# Exploring a nanobody's interface with a recombinase family protein

The target is a recombinase family protein from Eubacteriales.

Target sequence: MRDKKRCWLYGRVASPDKRALENQMNYLRSFAEKYQLNVVGESQDEASGLTLDRPGLNDFLEAVRQGRADTLLTKDLTRLGRDTMQTAAWITQLNTSGVGVFSVTDLIFWGL

Starting nanobody, numbered sequentially rather than by an antibody scheme: EVQLVESGGGLVQAGGSLRLSCVASGIDSDERLFAWYRQPPGNERDWVATILEDNTHEADSVKGRFTVSRDNAKNTLYLQMNSLEPEDTATYYCWDFVNSIWGQGTLVTVSS

In silico complex, binder last:
Amino acid sequence: MRDKKRCWLYGRVASPDKRALENQMNYLRSFAEKYQLNVVGESQDEASGLTLDRPGLNDFLEAVRQGRADTLLTKDLTRLGRDTMQTAAWITQLNTSGVGVFSVTDLIFWGL
Amino acid sequence: EVQLVESGGGLVQAGGSLRLSCVASGIDSDERLFAWYRQPPGNERDWVATILEDNTHEADSVKGRFTVSRDNAKNTLYLQMNSLEPEDTATYYCWDFVNSIWGQGTLVTVSS
């Protein structure tokens, strides 16, 4: 039996914009459905990308700690953060725990 | 059952070229999401390039030198590596993201 990745879908907008956020989440859901990914959860934030300490990301981190999730899907890396070095450091720490990140529109994998 | 087998690695001088192949078997669709990774000796595995259908993206460290492609008639993915540098020395793997299946890898050694 193959062990599919346990994917978590994550979206963020910097300012309140329910339509833009729903569009991001629908994009990720459609992608996951098309490729039959194992989606184990979703979360979203209306928050600045200048820090990575926010409720939706913390929900993902809790799922990781519980062993429920091992891969984060985001539409593009700017959804994670605006500070390139901070975002890369955050991802690197996740990678040491065996957790990967996939930026769907960028086609970029980080970790595994 | 999906299986991936890489080939084409070897010893090459800096400035040279190699083309790696990844033959996929057990795949019923050519709409799969695949990636090339590499693991330098004593280091972590690094993402090199992604192909999703007809769209590709190469890592910044290899952009302009490496090109990923596929031949659907042969169920084969290629990584064309040009202008090779000693820092490109690594075991190269192909990866099927959807099924989370890795090949066994092929060693590329670039000598100065």
């Amino acid at each position: 039996m193959r062990d599919k990745k346990r994917c978590w879908l994550y979206g963020r907008v910097a300012s309140p914009d329910k339509r833009a956020l729903e569009n991001q989440m629908n994009y990720l859901r459609s992608f996951a459905e098309k490729y039959q990914l194992n989606v184990v959860g979703e979360s979203q934030d209306e928050a600045s990308g200048l820090t990575l300490d926010r409720p939706g990301l913390n929900d993902f981190l809790e799922a990781v700690r519980q062993g429920r999730a091992d891969t984060l899907l985001t539409k593009d890396l700017t959804r994670l953060g605006r500070d390139t070095m901070q975002t890369a450091a955050w991802i690197t720490q996740l990678n040491t725990s065996g957790v990967g990140v996939f930026s769907v529109t960028d086609l970029i994998f980080w970790g595994l | 059952e999906v299986q991936l087998v890489e080939s084409g690695g070897g010893l090459v001088q800096a400035g040279g070229s190699l083309r790696l192949s990844c033959v996929a078997s057990g795949i019923d669709s050519d709409e799969r999401l695949f990636a090339w990774y590499r693991q330098p000796p004593g280091n972590e595995r690094d993402w090199v390039a992604t192909i999703l259908e007809d769209n590709t993206h190469e890592a910044d460290s290899v952009k302009g030198r490496f090109t990923v492609s596929r031949d659907n008639a042969k169920n084969t993915l290629y990584l064309q590596m040009n202008s090779l540098e000693p820092e490109d020395t690594a075991t190269y793997y192909c990866w099927d993201f959807v099924n989370s299946i890795w090949g066994q890898g092929t060693l590329v050694t670039v000598s100065s």

Every structure and every effect on binding described here is a computer prediction, not a measurement.

## CDR2 and its neighbouring loops

What happens when the binder's Thr50 changes to Gly and its Phe97 to His?

The candidate ranks far worse than the starting design. Thr50, in CDR2, rests against target Leu107 and hydrogen-bonds to its backbone, while Phe97, in CDR3, lies among target Lys5, Leu37, Thr71 and Phe109. Glycine removes a side chain and histidine brings a more polar ring. No reliable complex emerges, and this pair alone cannot show which swap is responsible.

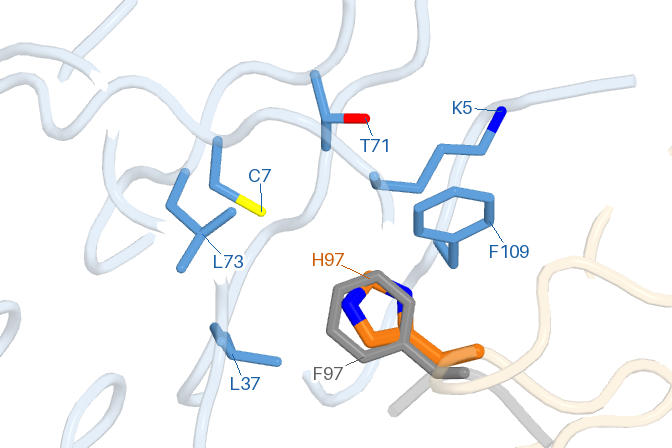
Binder Phe97 to His, with the old side chain gray, the new one orange, and target residues including Lys5, Leu37, Thr71 and Phe109 blue. Only one of the repeated predictions is pictured each time, with dashes for its possible hydrogen bonds; the description keeps to bonds found in a majority of the models.

How does swapping binder Thr50 to Val fare?

It is predicted to be severely damaging, and the binder's placement becomes uncertain. Valine has nearly the shape of threonine but carries a methyl in place of the hydroxyl. This suggests that the hydrogen bond to the backbone of target Leu107 matters more than simply filling the space.

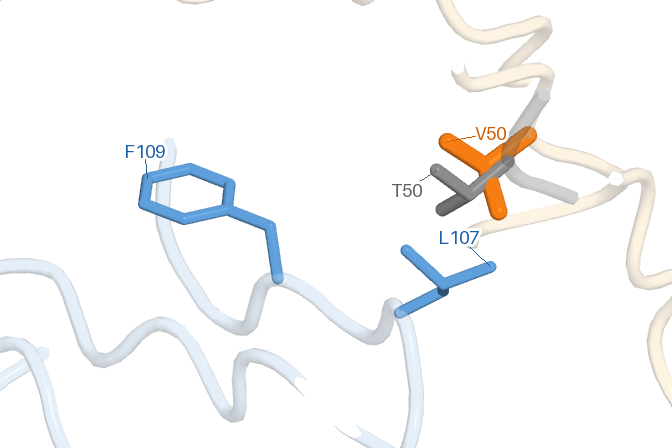
Binder Thr50 to Val, beside target Leu107 and Phe109.

What comes of changing Ser29 to Leu in the binder's CDR1?

This candidate ranks better and becomes the best design so far, so Leu29 is carried forward. Neither side chain keeps a lasting contact with the target, although binder Val98 now meets target Leu37. The loops may settle differently, but the contacts offer no direct explanation.

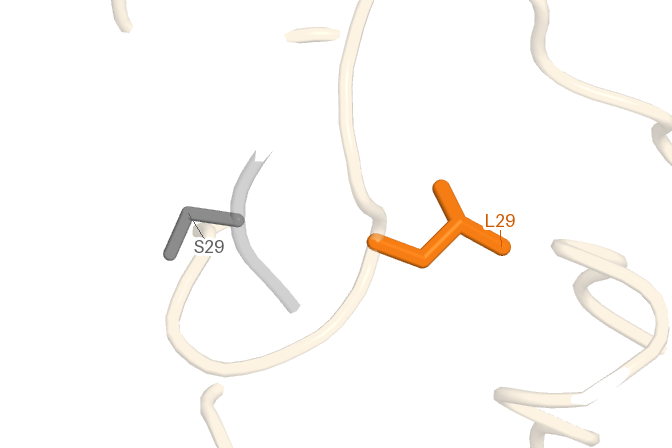
Binder Ser29 to Leu, with the old binder laid onto the new pose and no target residue near enough to draw.

Does it matter if binder Leu52 changes to Ile?

Yes, the result ranks far below the best design so far. Leu52, in CDR2, fits against a hydrophobic cluster of target Phe31, Tyr35 and Leu107, whereas the isoleucine version cannot be placed with confidence. Isoleucine is just as greasy but branches closer to the backbone, so shape probably counts here.

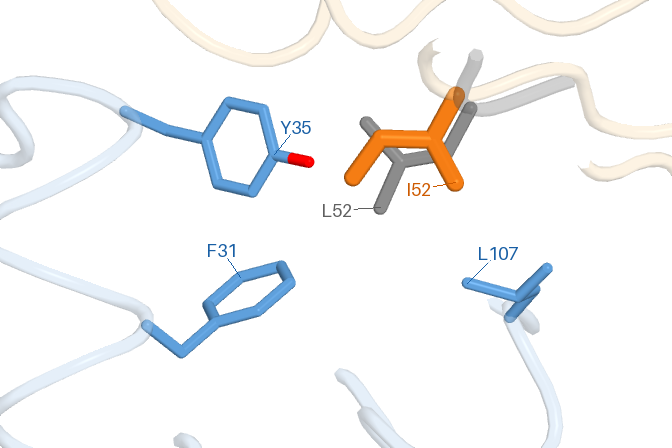
Binder Leu52 to Ile, with target Phe31, Tyr35 and Leu107.

What if the binder takes Ala35 to Leu together with Glu53 to Met?

The pair is predicted to be highly damaging. Ala35, in CDR1, touches target Phe109, and Glu53, in CDR2, forms a salt bridge with target Lys34 and a hydrogen bond to target Tyr35. Leucine might crowd the phenylalanine ring, and methionine gives up the negative charge. With no trustworthy model of the complex, either or both could be the cause.

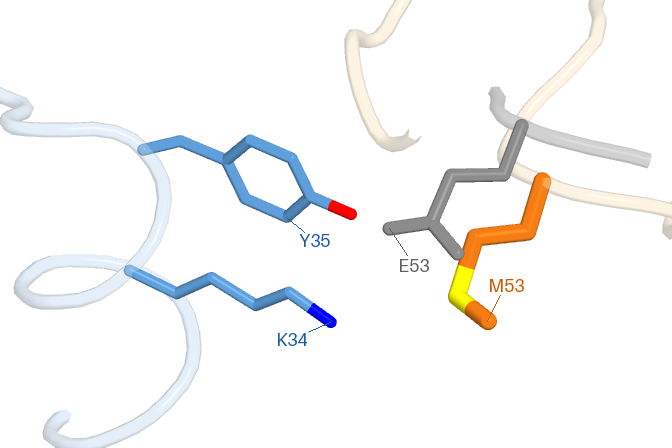
Binder Glu53 to Met, near target Lys34 and Tyr35.

## CDR3 and the target's N-terminal stretch

What does swapping binder Asn99 to Asp do?

It is predicted to be tolerated, ranking about level with the best design so far, and is not kept. Asn99 only grazes target Arg2, Asp3 and Lys4, while aspartate settles against Arg2. A negative charge seems suited to this mostly basic stretch, but no salt bridge appears.

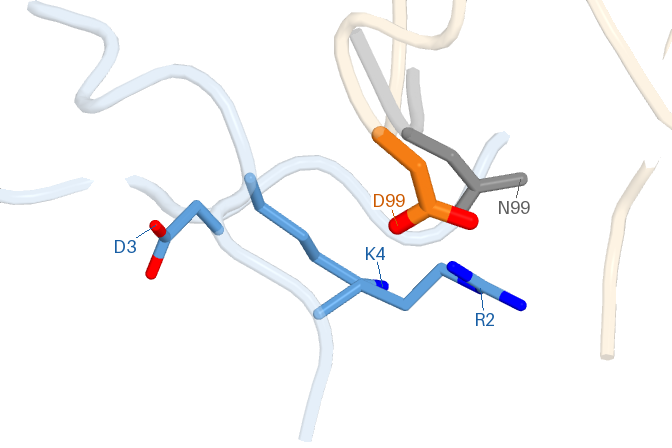
Binder Asn99 to Asp, alongside target Arg2, Asp3 and Lys4.

How does the binder respond to Phe97 to Arg?

Its ranking falls sharply. The aromatic ring sits against target Leu37, Thr71, Phe109 and Lys5, and with arginine no convincing arrangement is found. A positive charge is probably a poor match for a largely nonpolar site bordered by a lysine.

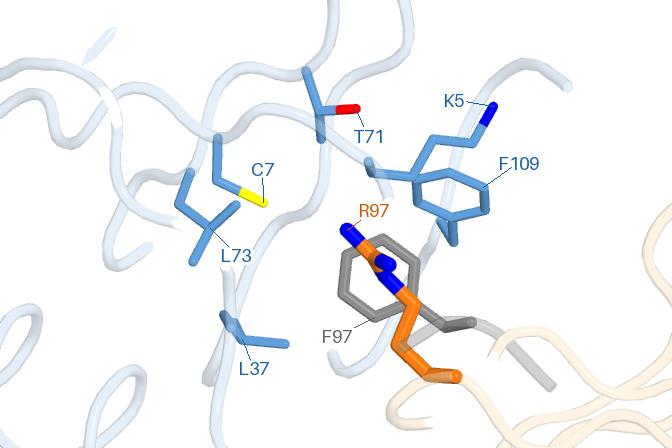
Binder Phe97 to Arg, among target Lys5, Cys7, Leu37, Thr71, Leu73 and Phe109.

What follows from changing binder Ser100 to Ala?

The candidate ranks far worse. Ser100 lies against target Lys5, and the alanine version has no dependable position on the target. A polar side chain may be preferred beside this charged loop, although the serine shows no hydrogen bond to the target that would explain so large a drop.

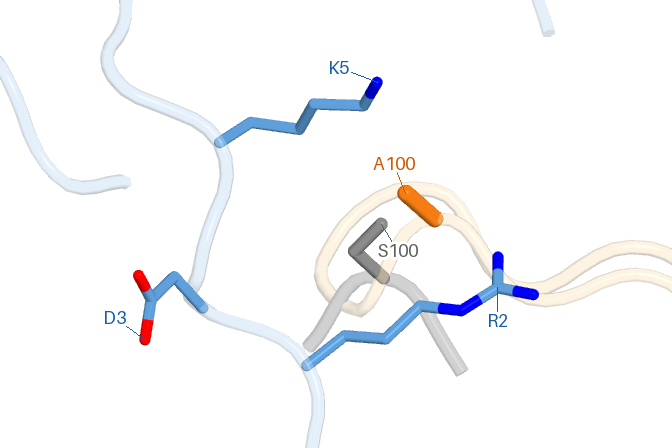
Binder Ser100 to Ala, near target Arg2, Asp3 and Lys5.

Where does swapping binder Ile101 to Phe leave the design?

It ranks far behind the best design so far. Ile101 leans on target Arg2, whereas the complex with phenylalanine is too uncertain to read. The larger ring might disturb the shape of CDR3, but the contacts do not settle this.

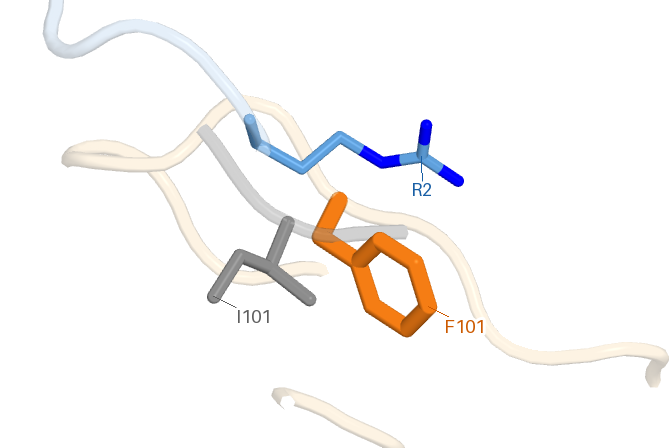
Binder Ile101 to Phe, beside target Arg2.

What is the effect of binder Ser100 to Asn?

The swap is predicted to be advantageous, and Asn100 joins Leu29 in the best design so far. Asparagine keeps the contact with target Lys5 and adds a hydrogen bond to the backbone of target Asp3. Its amide plausibly reaches a partner that serine cannot. Taken with the alanine result, this points to a preference for a polar group here.

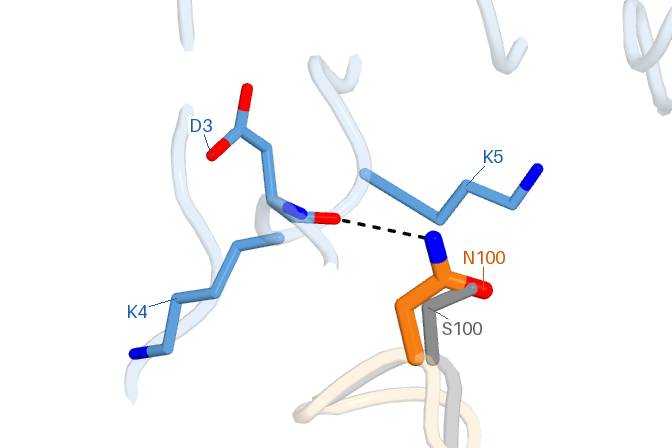
Binder Ser100 to Asn, with target Asp3, Lys4 and Lys5.

## CDR2 and the target surface around Tyr35 and Leu107

How do Glu53 to Arg and Ile101 to Met fare together in the binder?

They rank far worse and yield no credible complex. Arginine puts a positive charge where Glu53 pairs with target Lys34 and hydrogen-bonds to target Tyr35, so repulsion is plausible. Ile101 has no persistent target contact in the best design so far, yet the earlier phenylalanine swap suggests that this position is sensitive too. Neither change can be singled out.

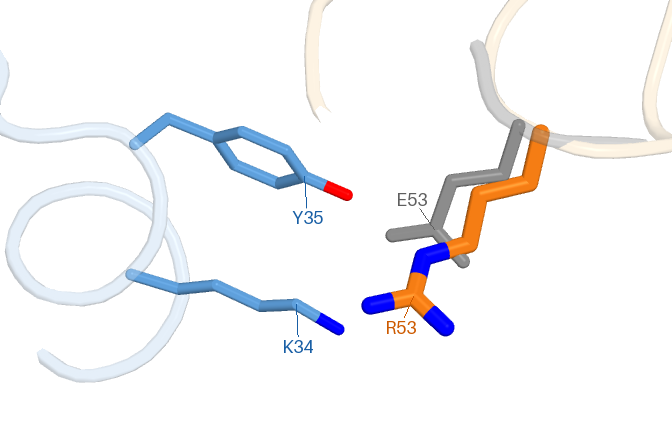
Binder Glu53 to Arg, near target Lys34 and Tyr35.

What does binder Thr50 to Gly do on its own?

It is predicted to be strongly damaging. Glycine loses the hydrogen bond and the packing at target Leu107. Elsewhere, binder Leu33 slips off target Phe109, while binder Phe97 picks up target Phe102. The glycine could therefore have been enough to sink the first candidate, which leaves the effect of His97 unknown.

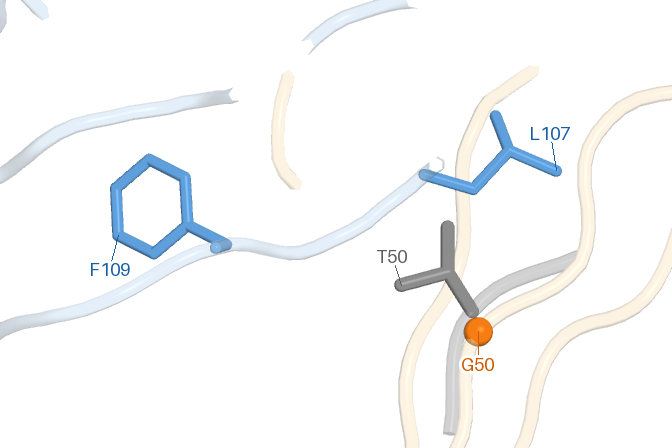
Binder Thr50 to Gly, with target Leu107 and Phe109.

What happens when binder Thr50 changes to Trp?

This candidate ranks far worse. Tryptophan reaches target Phe109 but gives up threonine's hold on target Leu107. Binder Leu33 and Ala35 lose touch with Phe109, and binder Tyr37 loses its hydrogen bond to the backbone of target Gly111. The bulky ring appears to displace its neighbours as well as forfeiting the hydroxyl.

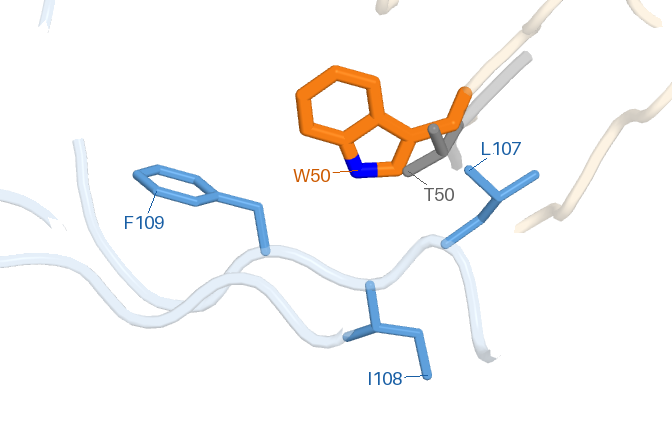
Binder Thr50 to Trp, beside target Leu107, Ile108 and Phe109.

How does binder Thr50 to Ala compare with the best design so far?

It ranks much worse. Alanine touches target Leu107 and Phe109 but makes no hydrogen bond to the Leu107 backbone. Since the other contacts stay as they are, the missing hydroxyl is the likeliest reason.

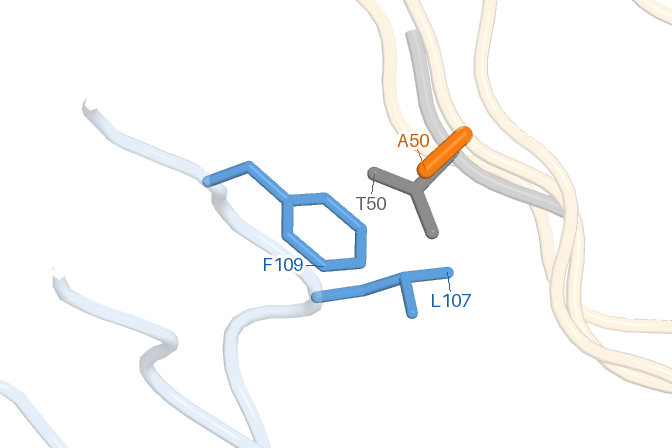
Binder Thr50 to Ala, next to target Leu107 and Phe109.

What if the binder takes His57 to Asn together with Val98 to Thr?

The pair ranks better, and both swaps enter the best design so far. In CDR2, Asn57 keeps histidine's hydrogen bond to the backbone of target Asp106 but sheds its packing against target Asp106, Leu107 and Ile108. In CDR3, Val98 rests on target Leu37, whereas Thr98 only brushes target Lys4, Tyr35, Gln36 and Leu37.

Binder Glu31 also comes to lie on target Tyr35, while binder Glu53 loses its links to target Lys34 and Tyr35. These shifts do not clearly explain the improvement, and neither swap can take the credit alone.

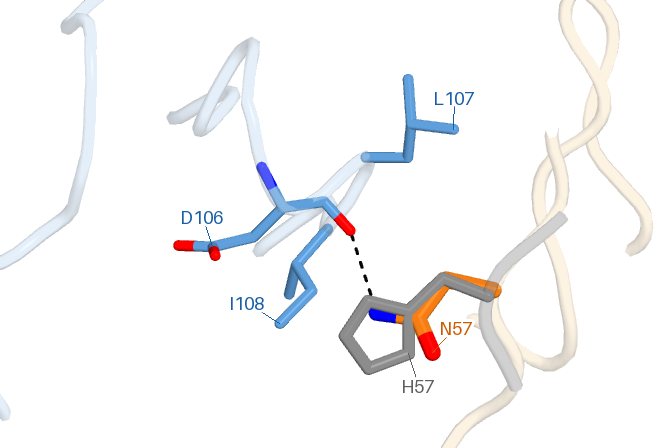
Binder His57 to Asn, with target Asp106, Leu107 and Ile108.

## The nonpolar patch around target Phe109

What comes of swapping binder Phe97 to Leu?

The candidate ranks worse. Leucine still meets target Leu37 and Phe109 but not Lys5 or Thr71, which suggests that it fills the site less fully than the ring does. Binder Glu53 regains its bonds to target Lys34 and Tyr35, and binder Thr98 hydrogen-bonds to that tyrosine's backbone as binder Glu31 loses contact with it. The added polar contacts apparently do not make up the difference.

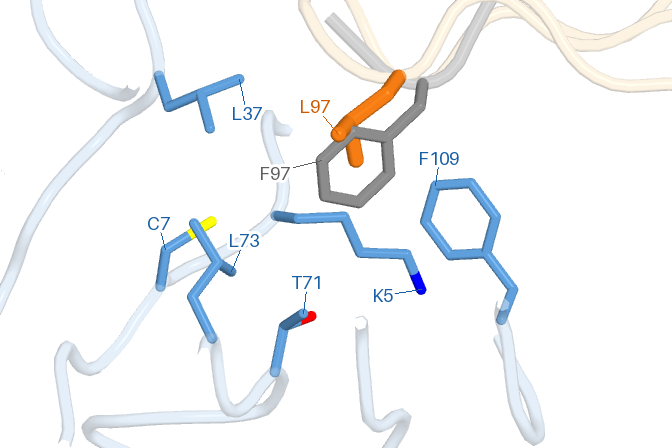
Binder Phe97 to Leu, among target residues including Lys5, Leu37, Thr71 and Phe109.

What does Leu33 to Met do in the binder's CDR1?

It is predicted to be damaging. Methionine keeps leucine's contacts with target Phe102 and Phe109 and extends to target Phe31. Binder Glu53, Thr98 and Glu31 change their contacts just as in the previous candidate. The contacts leave the decline unexplained, though holding a more flexible side chain in place may carry a cost.

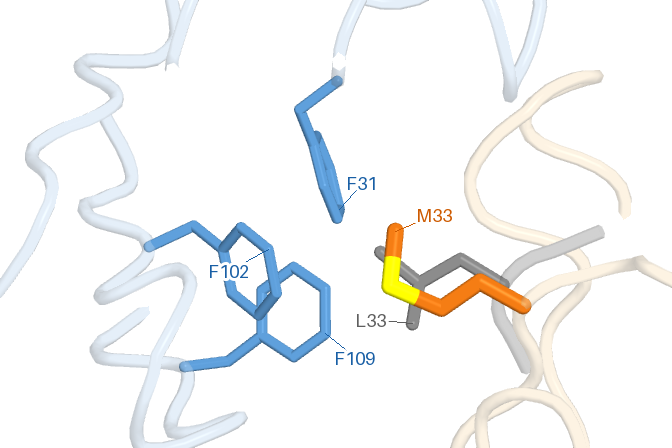
Binder Leu33 to Met, with target Phe31, Phe102 and Phe109.

How does the binder fare with Thr50 to Ile?

It ranks far worse. Isoleucine lies against target Phe102 and Leu107 without the backbone hydrogen bond. Binder Leu33 and Ala35 part from target Phe109, and binder Glu31 from target Tyr35. In return, binder Arg45 meets target Leu112, and binder Glu53 recovers its bonds to target Lys34 and Tyr35. As with the other replacements for Thr50, nothing seems to compensate for the hydroxyl.

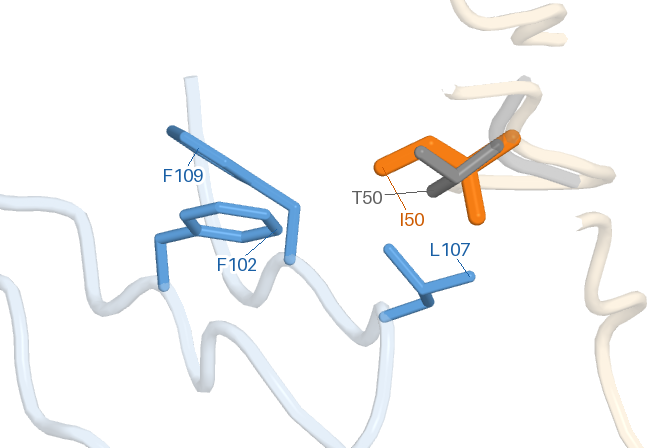
Binder Thr50 to Ile, beside target Phe102, Leu107 and Phe109.

## The interface as a whole

Which design ranks highest overall?

It is the one carrying Ser29 to Leu, His57 to Asn, Val98 to Thr and Ser100 to Asn. It ranks far better than the starting nanobody, and its interface is predicted with confidence.

Final sequence: EVQLVESGGGLVQAGGSLRLSCVASGIDLDERLFAWYRQPPGNERDWVATILEDNTNEADSVKGRFTVSRDNAKNTLYLQMNSLEPEDTATYYCWDFTNNIWGQGTLVTVSS

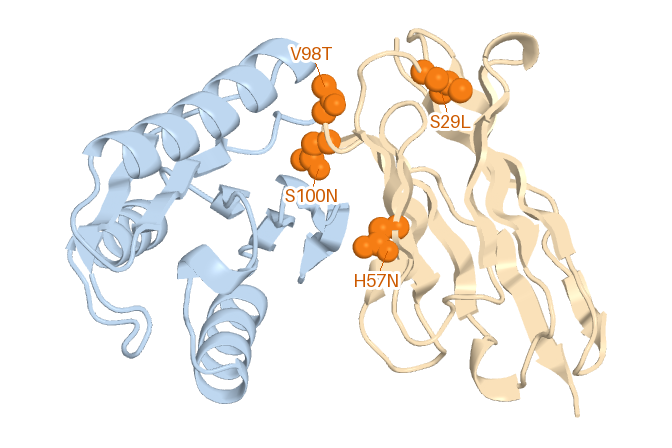
The whole final complex, with the target pale blue, the binder pale orange and the side chains that differ from the start as orange spheres.

What does this target want from a binder?

The predictions favor a closely fitted hydrophobic surface over the target's strand from Leu107 to Phe109. Binder Leu33, Ala35, Trp47, Trp95 and Phe97 gather around target Phe109, while binder Leu52 spans target Phe31, Tyr35 and Leu107. Binder Tyr37, Trp95 and Trp102 cover target Leu112, although these residues are never varied. In the binder, phenylalanine is preferred to leucine or arginine at position 97, leucine to isoleucine at 52, and leucine to methionine at 33.

They also favor polar side chains that hydrogen-bond to the target's backbone. The evidence is strongest for binder Thr50 with target Leu107 and binder Asn100 with target Asp3. Binder Asn57 and Tyr37 make similar bonds to target Asp106 and Gly111, respectively. The binder's Leu29 helps without a lasting target contact, and its Asn57 and Thr98 are supported only as a pair.

The predictions argue against removing the hydroxyl at binder position 50, placing a positive charge at 97, stripping the polar group from 100 or putting a phenylalanine ring at 101. Extra contacts alone are a poor guide, since several candidates gain them and still rank worse.